# Shaping a nanobody against a DUF86 protein

The target, a DUF86 domain-containing protein from Bacteroidales, presents a mostly helical surface on which acidic side chains lie beside hydrophobic ones. This poses a chemical problem: covering nonpolar groups is favorable, but stripping water from a neighboring carboxylate is costly unless a new partner takes its place.

Target sequence: MKDDRPYIDHILQAITKIRKYTENLTREEFENDELIQDAVIRNIEIIGEATKNLSKEFRKIHSNVPWRAMSGMRDKLIHDYVGIDFDVVWETIKEDMPILEDALKDL

Starting nanobody: QVQLQESGGGLVQAGGSLRLSCAASGTITRNWYVGWYRQAPGKERELVAGITDTGITAYADSVKSRFTISRDNAKNTVYLQMNSLKPEDTAVYYCAARKGLFVREYYWGQGTQVTVSS

Here is the predicted structure of the unmutated complex.
Amino acid sequence: MKDDRPYIDHILQAITKIRKYTENLTREEFENDELIQDAVIRNIEIIGEATKNLSKEFRKIHSNVPWRAMSGMRDKLIHDYVGIDFDVVWETIKEDMPILEDALKDL
Amino acid sequence: QVQLQESGGGLVQAGGSLRLSCAASGTITRNWYVGWYRQAPGKERELVAGITDTGITAYADSVKSRFTISRDNAKNTVYLQMNSLKPEDTAVYYCAARKGLFVREYYWGQGTQVTVSS
Repeated sequence: MKDDRPYIDHILQAITKIRKYTENLTREEFENDELIQDAVIRNIEIIGEATKNLSKEFRKIHSNVPWRAMSGMRDKLIHDYVGIDFDVVWETIKEDMPILEDALKDL
Repeated sequence: QVQLQESGGGLVQAGGSLRLSCAASGTITRNWYVGWYRQAPGKERELVAGITDTGITAYADSVKSRFTISRDNAKNTVYLQMNSLKPEDTAVYYCAARKGLFVREYYWGQGTQVTVSS
């Protein structure tokens, strides 16, 4: 019997951490802070991995949530051989994380 | 290809209301994500409100509770209802569409001017 709640909690915690780490930064400060960059990337990976572990039934019940986009987010933002475009990461944090948090907070 | 057309801008007194429309043509479908953005003189463009194809919304703190984004998939149109307008809401308002959340390729409208007089 699979319990999906721990994975939802992990995703929400990761989003909260990303937003907290960057809420008082400018784009330039973020792009020059390797520690914050690493922390943000780690939490993006947590979101993707936790999403992949959600049950098929849970995702069907909550089909309004963009589960596939969430599990694919890492591949869009993190590229093994090209490196990471932190401009794109920054825009994702500011524009897309609030949508994702709102989608998940009532589950 | 995909074209977006904003309408509904204009001059309004503080405390008033306006409803902006973003009508899409071409291949924009129900799977797209749409946002309203604004750019005031001397300021950077900022996201005002966004809506997913399934109706999930998010708002900038400066407009929360005053603005409402909605979509009518049958008309291929996204709306921004702006209530309790303030002079600081004066800006050119743009709609933009993306093929998905986390996609950075934007299809922009031409913009519509909103001016809020005190």

All structures and binding effects here are computed predictions, and experiments might show otherwise. Residues are numbered sequentially along each chain, not by an antibody scheme, and belong to the binder unless marked as the target's.

At the start, CDR2 lies against target N64, P98, I99 and A103. In CDR3, L101 and F102 meet largely nonpolar groups, while R98 and R104 pair with acids. Framework residues Y37 and L47 contact target E95. Each trial modifies the running best, which is initially this design.

## Trial 1: L101M

When L101M is applied, the predicted hold on the target stays about the same. In CDR3, leucine rests against target P66, D96 and I99. Methionine keeps these partners and adds target L100, while F102 picks up target K76. The extra contacts bring no evident advantage, and leucine stays.

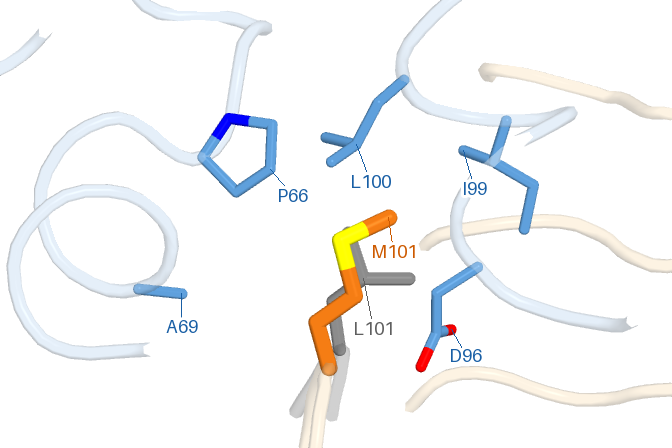
L101M is shown near target P66, D96, I99 and L100, with the old side chain gray, the new one orange and target residues blue. Only one of the repeated predictions is pictured each time, with dashes for its possible hydrogen bonds; the discussion ignores those that don't recur across predictions.

## Trial 2: I56M

In this binder, I56M makes little difference to modelled binding. The CDR2 isoleucine touches target A103, and methionine extends to target V65, P66 and I99 as well. The cost of ordering a flexible chain may offset that wider reach. The replacement is not kept.

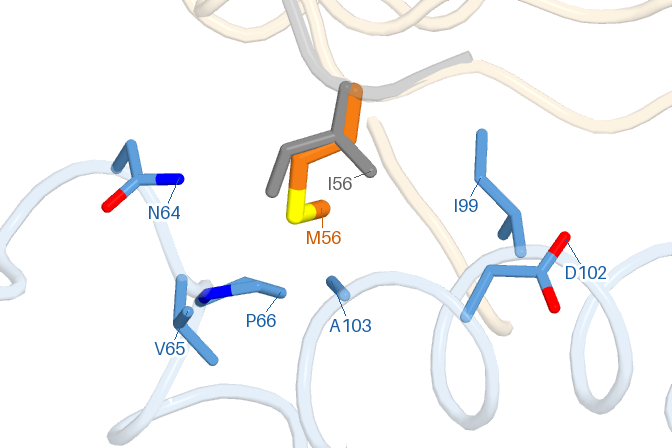
I56M is shown beside target V65, P66, I99 and A103.

## Trial 3: T57K+A58Y

On a computed first look, T57K+A58Y seems neutral for binding. Position 57 of CDR2 only grazes target D102, as either threonine or lysine. Tyrosine at 58 retains alanine's contacts with target P98 and I99 and adds target D102, while L47 gains target I99. The site apparently has room for the ring, but the starting design remains the running best.

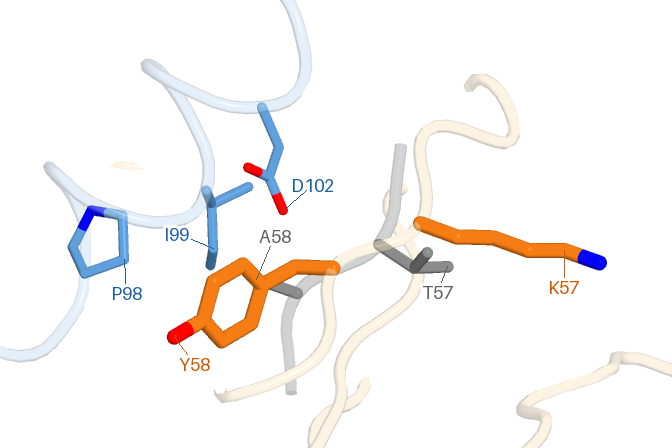
T57K+A58Y is shown with target P98, I99 and D102.

## Trial 4: Y33K+F102Y

Once Y33K+F102Y is made, the binder is expected to grip more loosely than the running best. In CDR1, Y33 has no steady partner, whereas lysine touches target I99 and engages target E95 through a salt bridge and a hydrogen bond to its backbone.

F102 originally nestles among target A69, M73, T92, D96 and L100, with its backbone hydrogen-bonded to target D96. Tyrosine instead bonds to the backbone of target A69, meets target K76 and L77, and loses target D96 and L100. L47, A58 and L101 also shed contacts, although R104 gains target D87. The hydroxyl may reposition the ring unfavorably, but the two replacements cannot be judged separately. Neither is kept.

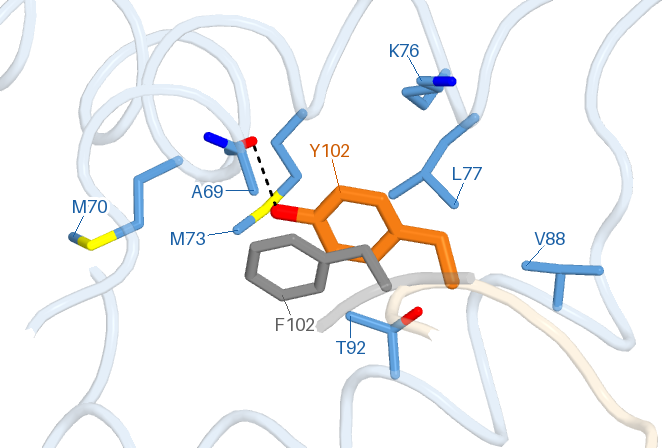
F102Y is shown among target A69, M73, K76, L77 and T92.

## Trial 5: T57A+Y106R

In comparison to the running best, the binder carrying T57A+Y106R shows a gain in predicted affinity. At position 106 of CDR3, a hydrogen bond to target E95 becomes a salt bridge, a plausible benefit on an acidic surface. Position 57 still only brushes target D102, and L101 loses touch with target I99. This trial cannot divide the credit, and both replacements enter the running best.

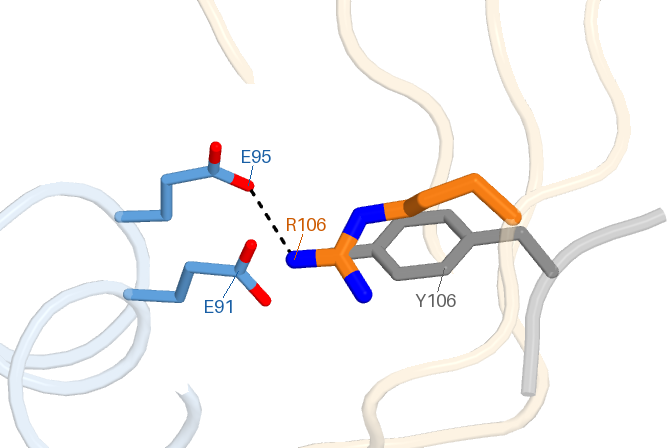
Y106R is shown near target E91 and E95.

## Trial 6: T52I

Per the model, T52I probably enhances recognition of the target. The CDR2 threonine scarcely reaches target I99, but isoleucine settles against both target P66 and I99. It preserves threonine's branching while exchanging the hydroxyl for a longer hydrocarbon arm, which likely suits these nonpolar neighbors. Elsewhere, I56 gains target I99, and salt bridges form from R98 to target E95 and from R106 to target E91. T52I is carried forward.

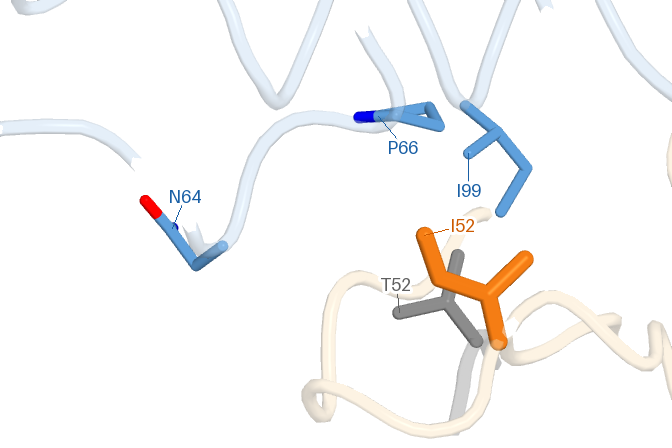
T52I is shown with target N64, P66 and I99.

## Trial 7: A58L+F102V

When A58L+F102V is applied, predicted binding weakens sharply. Leucine at 58 keeps alanine's partners and adds target E95, and L101 gains target L100. In the running best, F102 spans target A69, M73, K76, L77, T92, D96 and L100. Valine preserves the backbone hydrogen bond but lies against only target M73, K76 and L77. An underfilled pocket is a likely explanation, though A58L may contribute. Both are dropped.

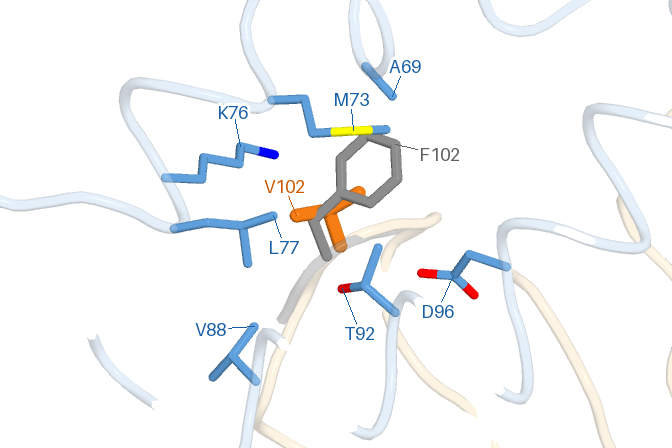
F102V is shown among target A69, M73, K76, L77, T92 and D96.

## Trial 8: I56M+V103E

In this binder, I56M+V103E reduces computed binding. Methionine retains target A103 but trades target I99 for target N64 and V65. In CDR3, V103 only skims target K76 and V88, whereas glutamate forms a salt bridge with that lysine.

The bridge may not repay the cost of bringing another acid toward an acidic site. However, the neutral result for I56M in trial 2 predates the arrival of I52, so either replacement could be responsible. The running best is unchanged.

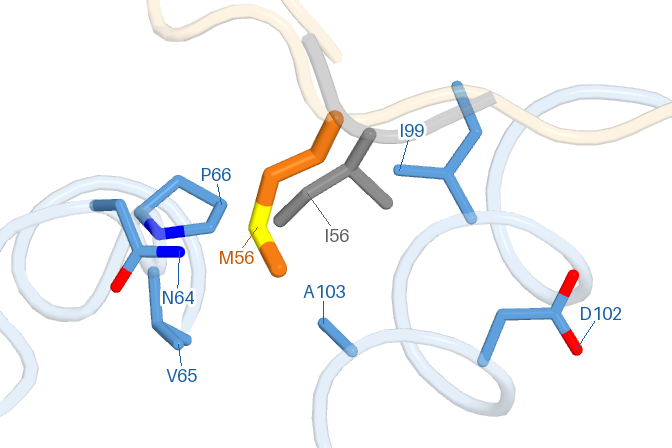
I56M is shown near target N64, V65, I99 and A103.

## Trial 9: A58G

By prediction, A58G seems to hurt binding. Alanine sits against target P98 and I99, while glycine makes only glancing contact with target I99 and D102. Removing the methyl group probably sacrifices useful packing and may also loosen the backbone. Alanine stays.

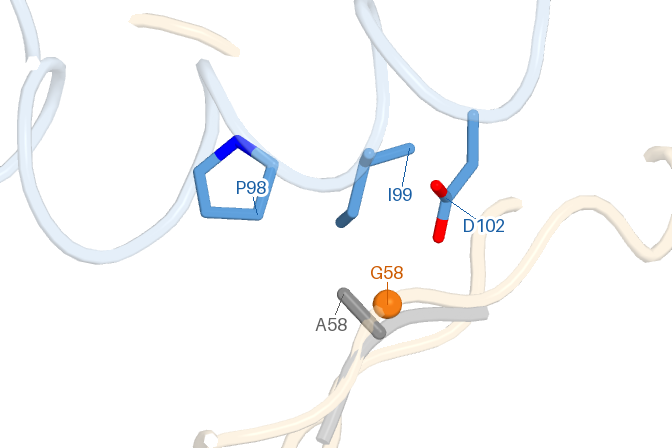
A58G is shown beside target P98, I99 and D102.

## Trial 10: L101K+F102Y

Once L101K+F102Y is made, the binder is expected to grip far more loosely than the running best. Beforehand, L101 lies on target P66 and D96, and F102 fills its pocket. The variant cannot be placed reliably on the target, so no new contacts are available to explain the loss. Adding a charge and a hydroxyl to this hydrophobic stretch of CDR3 may make it too costly to bury. The pair is discarded.

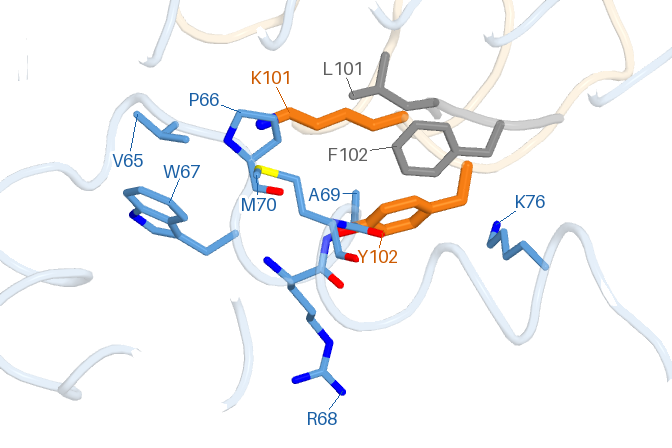
L101K+F102Y is laid onto the earlier design's pose, near target P66, W67, A69, M70 and K76.

## Trial 11: R30K+R98N

Compared with the running best, the binder carrying R30K+R98N shows a large loss of predicted affinity. Position 30 of CDR1 has no lasting contact with the target in either form. R98, however, bridges to target E95 and D96, and asparagine holds neither. F102 also loses target L77. The missing charge pairs are the likelier cause, although R98N is not tested alone. Both arginines stay.

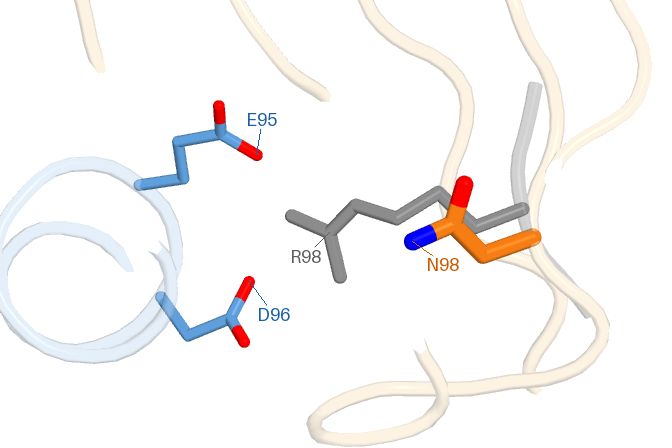
R98N is shown with target E95 and D96.

## Trial 12: F102E

Per the model, F102E probably impairs recognition of the target. Of the ring's many partners, glutamate keeps only target A69, and the backbone hydrogen bond disappears. The binder shifts so that L101 and R104 contact target K76, while R98 comes close to that same positive charge. A carboxylate seems poorly suited to a largely nonpolar pocket bordered by target D96. Phenylalanine is retained.

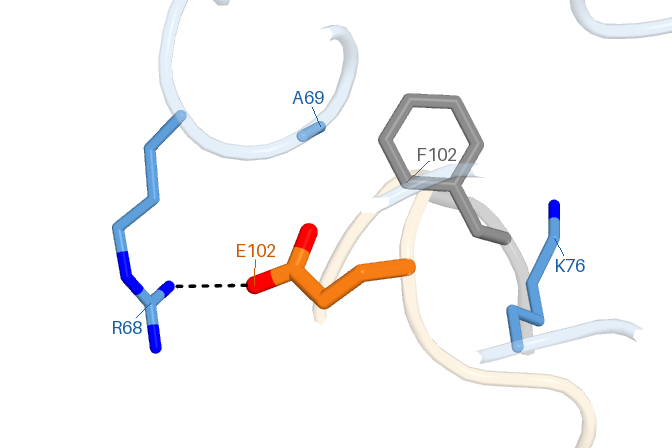
F102E is shown near target R68, A69 and K76, with the old binder laid onto the new pose.

## Trial 13: A57T+R104Y

When A57T+R104Y is applied, the hold on the target is predicted to weaken. In the running best, R104 forms a salt bridge with target D85 and leans on target V88. Tyrosine keeps the latter and adds target E91, but forfeits the bridge. Position 57 remains at the fringe of target I99 and D102.

Elsewhere, Y33 gains a hydrogen bond to the backbone of target E95, and L101 regains target I99. The lost charge may matter, but so may the restored threonine. Neither replacement is adopted.

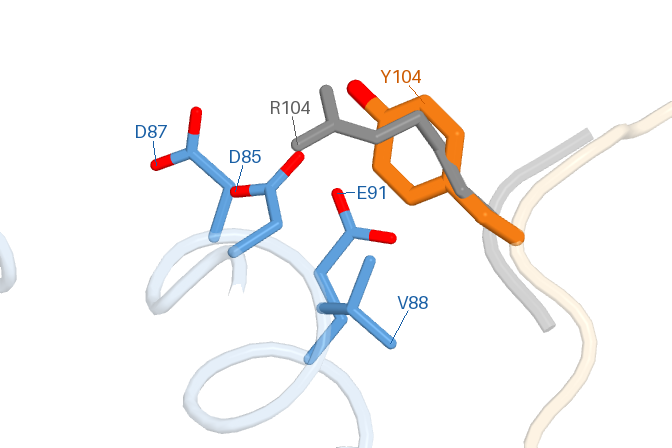
R104Y is shown beside target D85, D87, V88 and E91.

## Trial 14: A57T

In this binder, A57T alone reduces predicted binding. Alanine lightly brushes target I99 and D102, and threonine only the latter, a difference too faint to explain the result. The outcome does suggest that T57A contributes in trial 5, and that R104Y need not account for the loss in trial 13. Alanine stays.

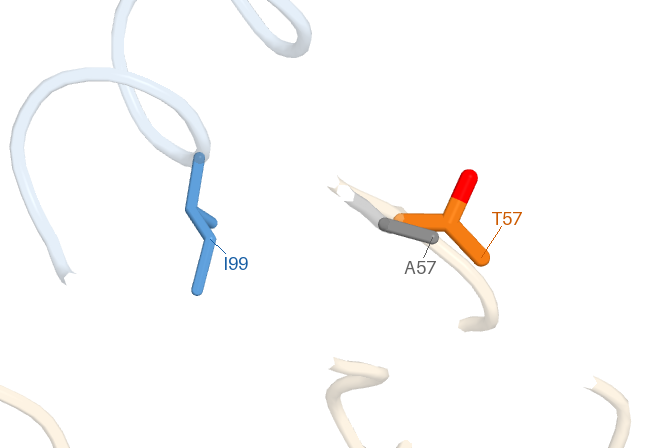
A57T is shown near target I99.

## Trial 15: R30G

As computed, R30G seems neutral for binding. Neither arginine nor glycine engages the target steadily from this CDR1 position, which probably explains why so drastic a change is tolerated. The running best keeps R30.

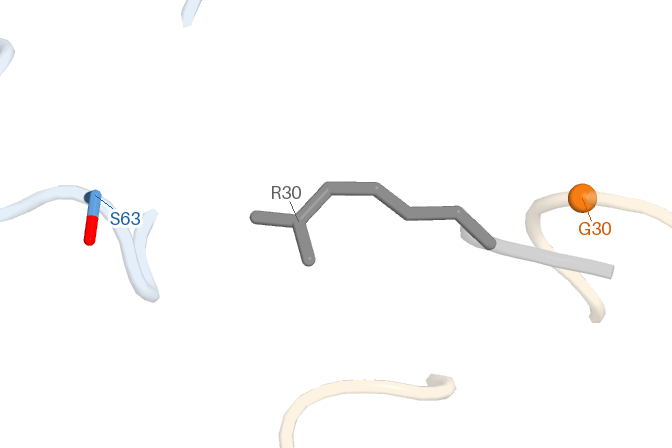
R30G is shown with target S63.

## Trial 16: G55D

Once G55D is made, the binder is expected to hold the target less tightly than the running best does. This CDR2 glycine has no stable partner. Aspartate hydrogen-bonds to target N64, but T54 loses both its packing against that residue and its bond to the residue's backbone.

New contacts from the A57 backbone to target D102, and from L101 to target I99 and L100, do not compensate. Glycine may permit a loop shape that holds T54 in place, and it is retained.

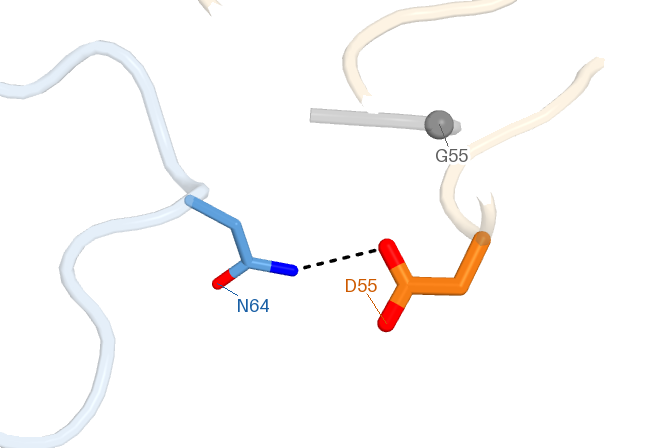
G55D is shown beside target N64.

## What the target asks of a binder

The best design overall carries T52I+T57A+Y106R. It is predicted to bind far better than the starting nanobody, with a confidently modelled interface.

Final sequence: QVQLQESGGGLVQAGGSLRLSCAASGTITRNWYVGWYRQAPGKERELVAGIIDTGIAAYADSVKSRFTISRDNAKNTVYLQMNSLKPEDTAVYYCAARKGLFVRERYWGQGTQVTVSS

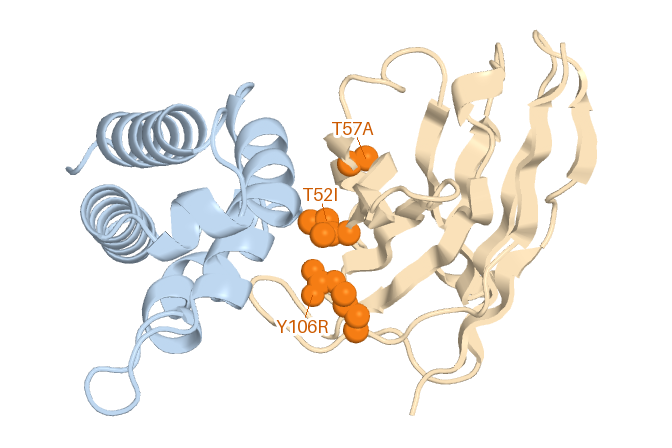
The final complex is shown with the target pale blue, the binder pale orange and the side chains of T52I+T57A+Y106R as orange spheres.

The predictions favor a hydrophobic center with positive charge beside it. Phenylalanine at 102 occupies the pocket lined by target A69, M73, L77, T92 and L100. Y33, I52, I56, A58 and L101 together cover the neighboring patch of target P66, P98, I99 and A103. Here isoleucine is preferred to threonine at 52, and position 58 appears to need at least a methyl group. Alanine is preferred to threonine at 57, for reasons the contacts leave open.

Arginines at 98, 104 and 106 meet the acids, target D85, E91, E95 and D96, while Y37 and L47 also contact target E95. The case for arginine is strongest at 98, although none of the three is varied alone.

The predictions argue against a small or more polar side chain at 102, glycine at 58 and aspartate at 55, and less directly against lysine at 101 or glutamate at 103. They favor preserving the pocket contacts, the existing salt bridges and the bond from T54 to target N64 over adding new contacts at their expense.